Q: A lone phenylalanine sits among the arginines of a helix in this target, a DUF3006 domain-containing protein from Halobacteria.

The target sequence is: MSDGTYTATVDRIEEGIAVCLLESEGEVIDERRLDAGELPDDCGEGTVLEIELRNDEVVALTPDRGESERRRERAQSRFDRLSRRPDEER

The starting 71-residue minibinder is: MNEYLEEILEEFGMSLEEIFKLMKEKGKGEHLTYEDLEEFFDEEAELYKKNKSHGLLREFVRVFIENVLGQ

How do they meet?

A: The structures and binding effects are all predictions and may be mistaken. That phenylalanine, target Phe79, lies against binder Lys28, Phe64, Asn67 and Val68. Binder Glu44, Glu59 and Glu66 pair with arginines on the same target helix, while binder Arg58 and Arg62 face an acidic patch at target Asp11 and Glu45.

Q: Take each mutant against the working design, the best so far. Should the binder change Gly29Ala go into affinity maturation?

A: It is optional; predicted binding is about the same. Glycine in this loop makes a backbone hydrogen bond with target Ser83, whereas alanine holds no steady contact. That bond seems dispensable here, and the starting design stays.

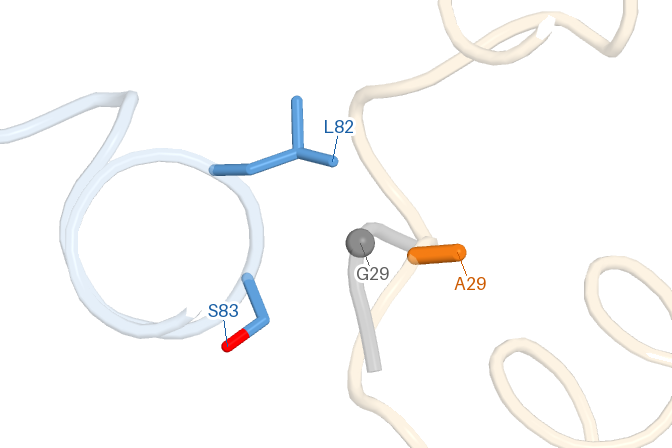
Gly29Ala near target Leu82 and Ser83, with the old side chain gray, the new one orange and target residues blue. Dashes in these pictures mark polar contacts in a single prediction; the discussion ignores those that don't recur across predictions.

Q: Does binding survive Lys52Phe with Gly55Ser?

A: Yes, it is predicted to stay intact. Phenylalanine rests on target Glu27 as the loop lysine did, but the backbone bond to target Val28 goes. Ser55, in helix 4, sits against target Thr9 and Asp11, which glycine only grazes. Gains and losses may cancel, and neither change is kept.

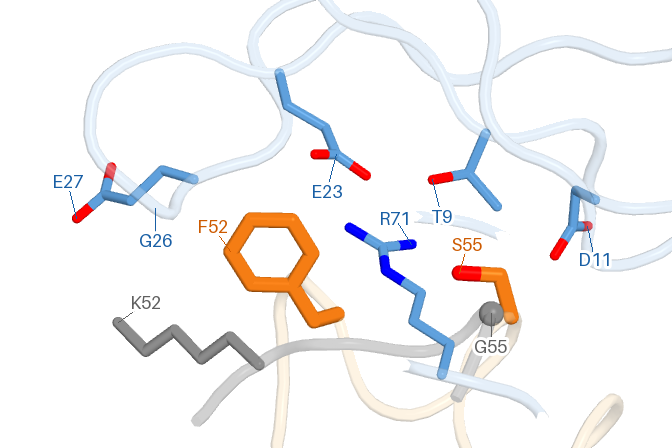
Lys52Phe and Gly55Ser near target Thr9, Asp11 and Glu27, with the old binder laid onto the new pose.

Q: My budget covers only improvements. Does Gly55Ser with Val63Arg qualify?

A: It doesn't; predicted binding falls, and the mutant has no reliable placement on the target. Since Ser55 is tolerated in the previous pair, suspicion falls on Arg63. Valine fits against target Ala75, where a long, positive side chain would probably be crowded and repelled by nearby arginines.

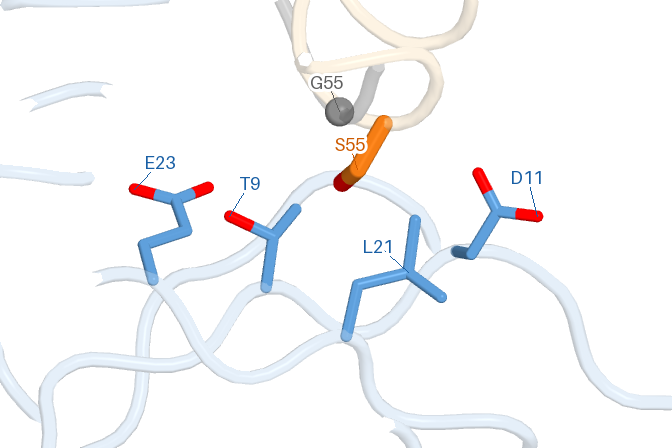
Gly55Ser near target Thr9, Asp11, Leu21 and Glu23, with the mutant laid onto the earlier design's pose.

Q: After Glu11Asp and Leu56Glu, does binding go down?

A: No, it is predicted to rise, and this becomes the working design. Binder residue 11, in helix 1, has no steady contact either way. Glu56, in helix 4, leans on target Arg71 as leucine did, and binder Tyr4 gains a hydrogen bond to target Glu27. An acid plausibly suits that arginine despite target Glu67 nearby, but neither change is isolated.

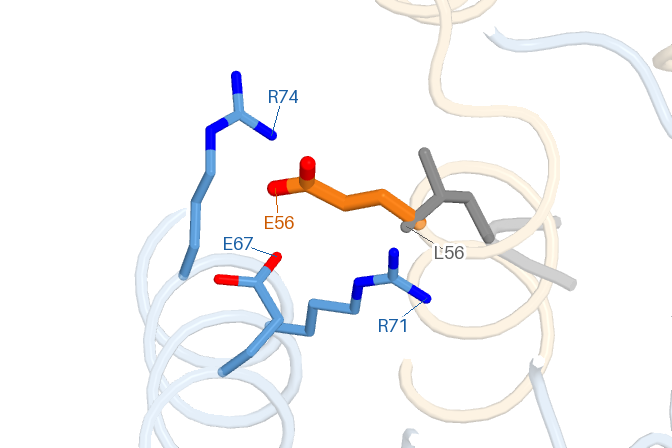
Leu56Glu near target Glu67, Arg71 and Arg74.

Q: Is Glu44Asn with Arg62Tyr worse than the working design?

A: Yes, it is predicted to be worse. In helix 3, Asn44 replaces salt bridges to target Arg74 and Arg78 with a hydrogen bond to Arg78. In helix 4, Tyr62 gives up arginine's salt bridge to target Glu45 and its bond to the target Asp11 backbone, merely brushing target Arg72. Either lost charge could be responsible.

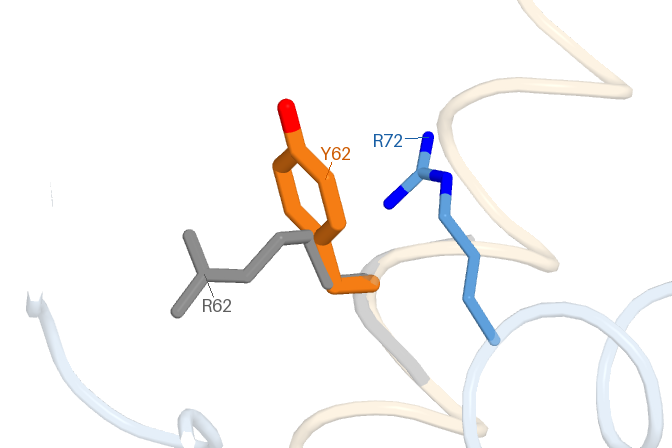
Arg62Tyr near target Arg72, with the old binder laid onto the new pose.

Q: Should Gly55Ala with Glu66Phe go into maturation?

A: No; the pair is predicted to undermine binding. Alanine touches target Thr9 and Leu21 but loses glycine's backbone bond to target Glu23. Phe66, farther along helix 4, gives up a salt bridge to target Arg72 and finds no partner. Either polar loss could matter.

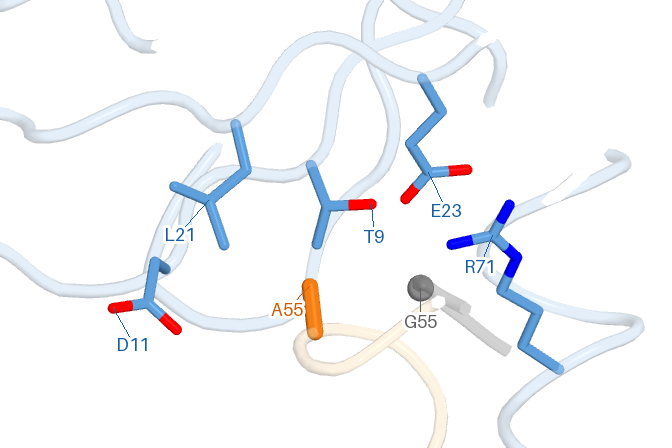
Gly55Ala near target Thr9, Leu21 and Glu23.

Q: Does binding survive Glu44Phe with Glu59Tyr?

A: No, it is predicted to weaken sharply, leaving no dependable bound arrangement. Glu44 pairs with target Arg74 and Arg78, while Glu59, in helix 4, lies against target Gly46 and Arg71 and pairs with Arg72. Aromatic rings remove both charges and may add more bulk than fits.

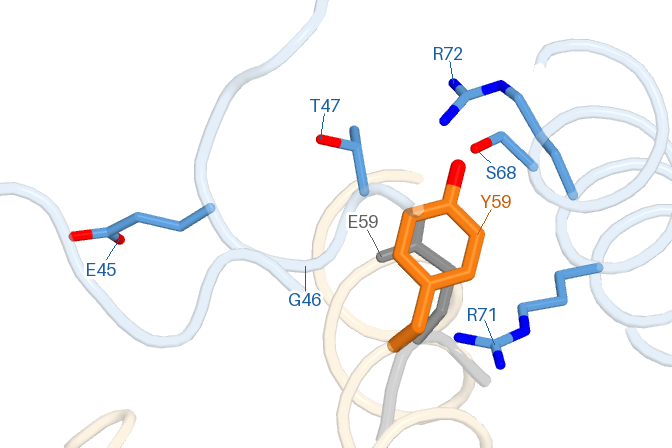
Glu59Tyr near target Gly46, Arg71 and Arg72.

Q: Does Glu30Ile with Arg62Glu earn a place in the budget?

A: It doesn't; computed binding drops. Isoleucine in the loop loses the salt bridge to target Arg85. Glu62 loses the bond to the target Asp11 backbone and hardly reaches target Glu45, arginine's former partner. An acid facing an acidic patch is a likely liability, though the changes may share the cost.

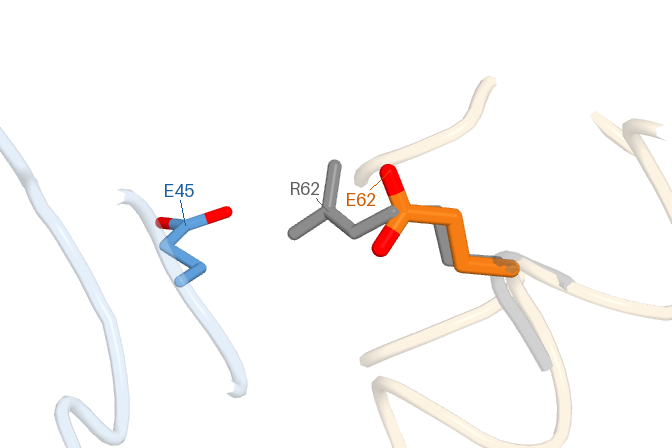
Arg62Glu near target Glu45, with the old binder laid onto the new pose.

Q: With Phe12Arg and His54Asp, does binding decline?

A: No, it is predicted to improve, and both changes are kept. Binder Phe12 has no steady contact, but arginine reaches from helix 1 to pair with target Glu45 and bond to the target Asp11 backbone. Asp54, in helix 4, keeps histidine's backbone bond to target Gly26, adding contact with target Glu27 and a bond to the target Val28 backbone. Binder Asp11 also pairs with target Arg12. This wider polar network may explain the gain.

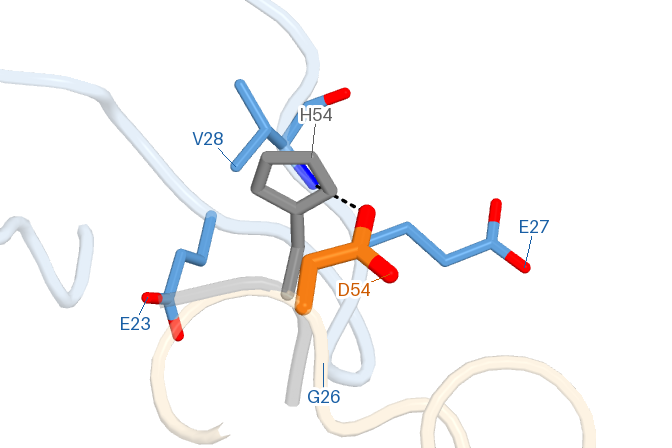
His54Asp near target Gly26, Glu27 and Val28.

Q: Is Glu30Phe with Asn67Glu worse than the working design?

A: Yes, the prediction is worse. Phe30 forfeits the salt bridge to target Arg85. Binder Glu67, in helix 4, still rests on target Phe79 but lacks asparagine's hydrogen bond to target Gln76. Both hydrophobic replacements of Glu30 accompany a decline, though neither appears alone.

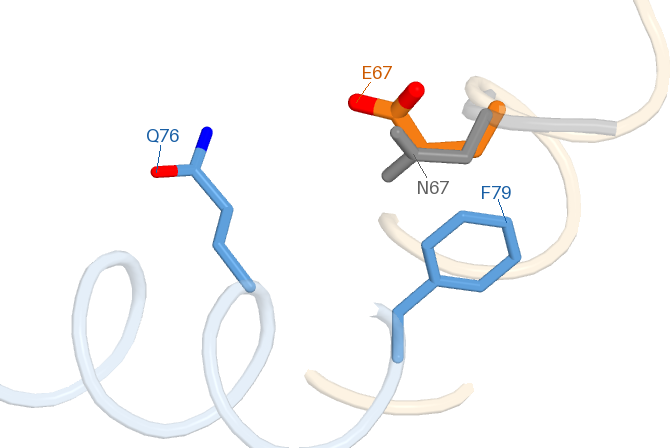
Asn67Glu near target Gln76 and Phe79.

Q: Should Gly29Ala with Asp54His go into maturation?

A: It is optional; modelled binding is level, so the working design stands. Alanine exchanges the backbone bond to target Ser83 for packing. Histidine keeps the bond to target Gly26 but loses aspartate's extra contacts. This hints that binder Arg12 matters more than Asp54 in the earlier gain, unless alanine masks a loss.

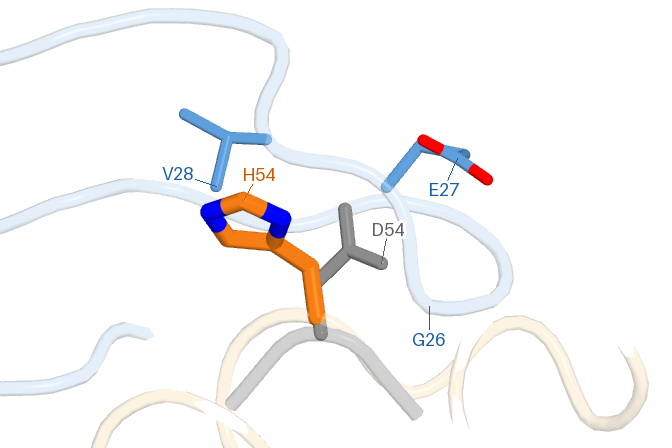
Asp54His near target Gly26, Glu27 and Val28.

Q: Does binding survive Tyr4Ile with Arg62Tyr?

A: No, it is expected to weaken. Tyr4, in helix 1, only skims target Val28, and isoleucine makes no lasting contact. Tyr62 loses arginine's salt bridge and backbone bond to target Asp11, along with its contact with target Gly46. Every mutant lacking Arg62 fares worse, suggesting this patch favors a long, positive side chain, though each carries another change.

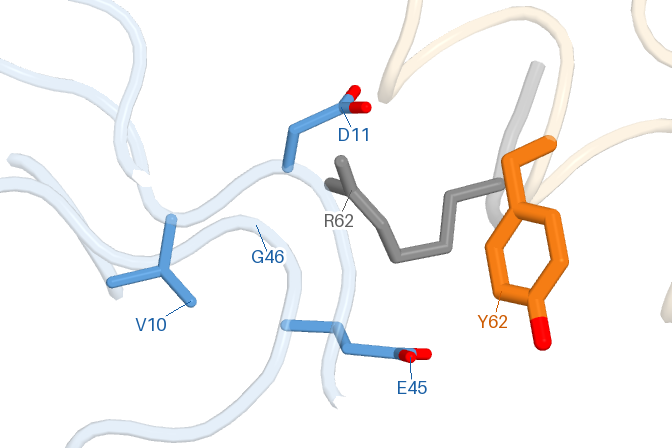
Arg62Tyr near target Asp11, Glu45 and Gly46.

Q: Is Glu44Phe with Glu59Ser worth the budget?

A: No; predicted binding is flat, and neither is kept. Phe44 lies against target Arg78 instead of forming a salt bridge. Ser59 loses the bridge to target Arg72 and scarcely touches target Arg71 and Ala75. Both charges thus seem expendable, which points to the bulk of Tyr59 in the earlier sharp drop.

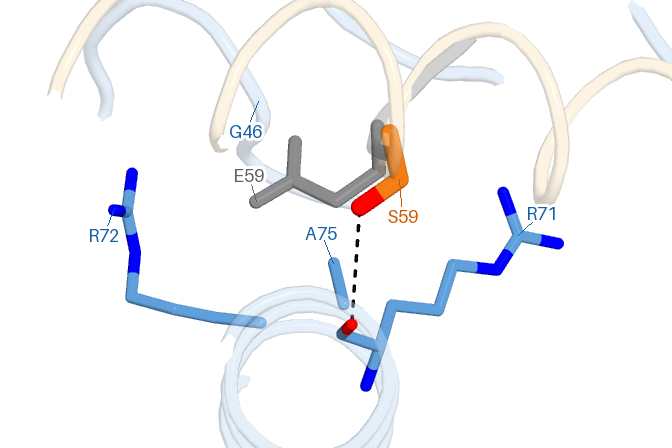
Glu59Ser near target Arg71, Arg72 and Ala75.

Q: After Ser53Gln, does binding go down?

A: No, it goes up in the prediction, and Gln53 joins the working design. Both side chains only graze target Gly26 from the loop before helix 4. Binder Arg12 switches its salt bridge from target Glu45 to target Asp11, but the contacts offer no clear explanation.

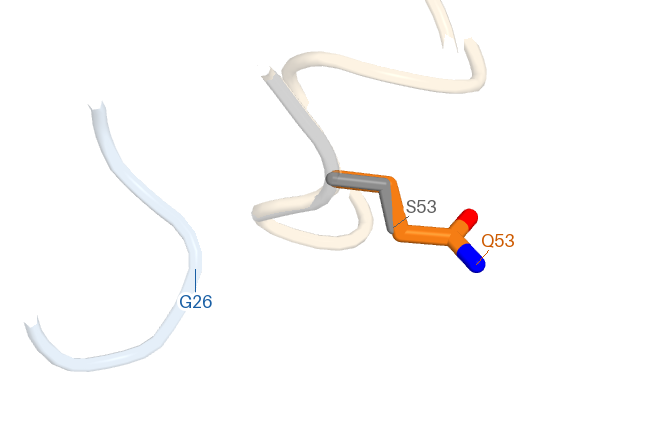
Ser53Gln near target Gly26.

Q: Is Lys52Thr worse than the working design?

A: No, they are predicted to be comparable, and lysine stays. Threonine sits against target Gly26 and Glu27 just as lysine does. With phenylalanine also tolerated, this position appears not to need a positive charge.

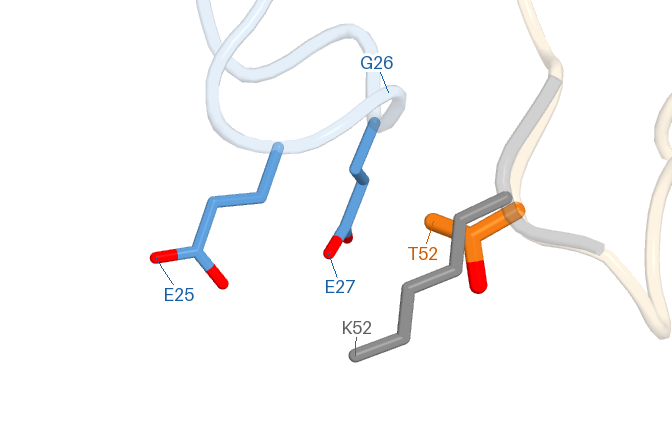
Lys52Thr near target Glu25, Gly26 and Glu27.

Q: Should Gly29Ala with Glu39Lys go into maturation?

A: Yes; the pair is predicted to boost binding and is carried forward. Alanine settles against target Ser83, which glycine now only brushes, and binder His31 gains contacts with target Ser83, Arg85 and the Arg84 backbone. Residue 39, in helix 3, has no steady contact either way. Since Ala29 brings no gain in earlier mutants, the benefit may depend on Lys39 or the other accumulated changes.

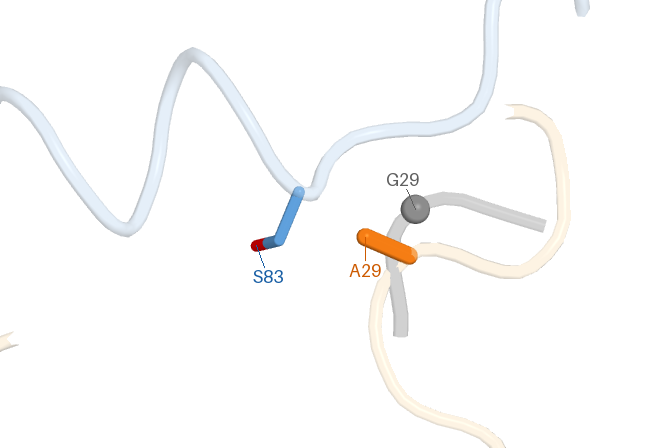
Gly29Ala near target Ser83.

Q: Does binding survive Glu6Lys with Glu59Leu?

A: No, it is predicted to weaken. Residue 6, in helix 1, makes no steady contact before or after. Leucine touches target Gly46, Arg71 and Arg72 but cannot keep the salt bridge to Arg72. Binder Arg12 also loses its bond to the target Asp11 backbone.

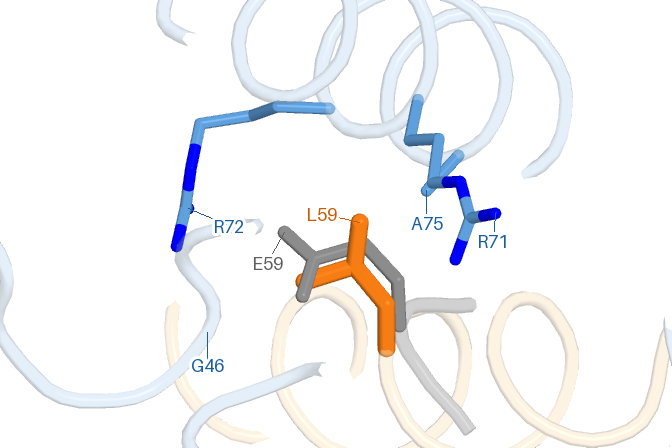
Glu59Leu near target Gly46, Arg71, Arg72 and Ala75.

Q: Does Glu59Leu alone qualify for the budget?

A: It doesn't; predicted binding falls without Lys6 too. Leucine again loses the bridge to target Arg72, and binder Arg12 lets go of target Asp11. Because serine is tolerated, lost charge is probably not the whole reason. A bulky, uncharged side chain may fit this polar spot poorly and disturb neighboring contacts.

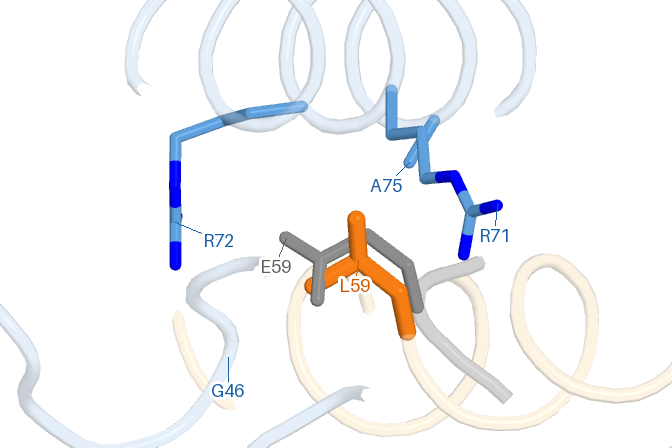
Glu59Leu alone, near target Gly46, Arg71, Arg72 and Ala75.

Q: Which design is best overall?

A: The one carrying Glu11Asp, Phe12Arg, Gly29Ala, Glu39Lys, Ser53Gln, His54Asp and Leu56Glu. It is predicted to bind far better than the start, with a confidently modelled interface.

Its sequence is: MNEYLEEILEDRGMSLEEIFKLMKEKGKAEHLTYEDLEKFFDEEAELYKKNKQDGELREFVRVFIENVLGQ

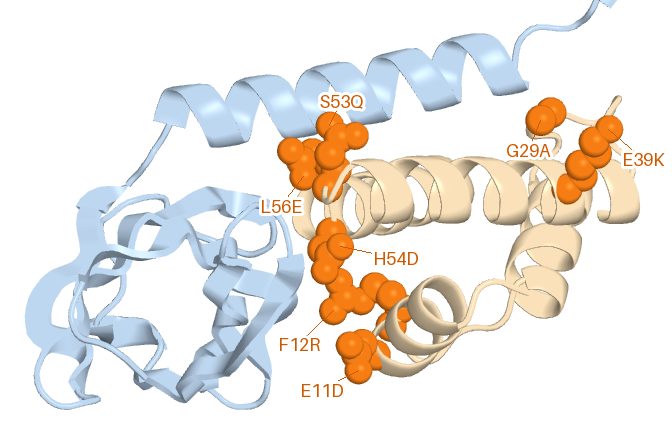
The final complex, with the target pale blue, the binder pale orange and side chains that differ from the start as orange spheres.

Q: What does this target want from a binder?

A: The predictions favor a hydrophobic center with matched charges around it. Binder Leu32, Phe40, Phe60, Val63 and Phe64 cover target Ala75, Phe79 and Leu82, though only Val63 among them is probed. Binder Asn67 bonds to target Gln76, and Ala29 and His31 meet the stretch around target Ser83.

At target Asp11, they favor arginines at binder positions 12 and 62, alongside Arg58. Toward target Arg71 and Arg72, they favor glutamates at 56, 59 and 66, although serine can serve at 59. Binder Asp11 pairs with target Arg12, Asp54 holds the backbone around target Gly26, and Gln53 helps for unclear reasons. Binder positions 44 and 52 look permissive.

The clearest thing to avoid is a bulky, uncharged residue at binder position 59. On evidence from paired changes, the predictions also disfavor replacing Arg62, putting arginine at 63, and giving up the polar contacts of Glu30, Glu66 or Asn67.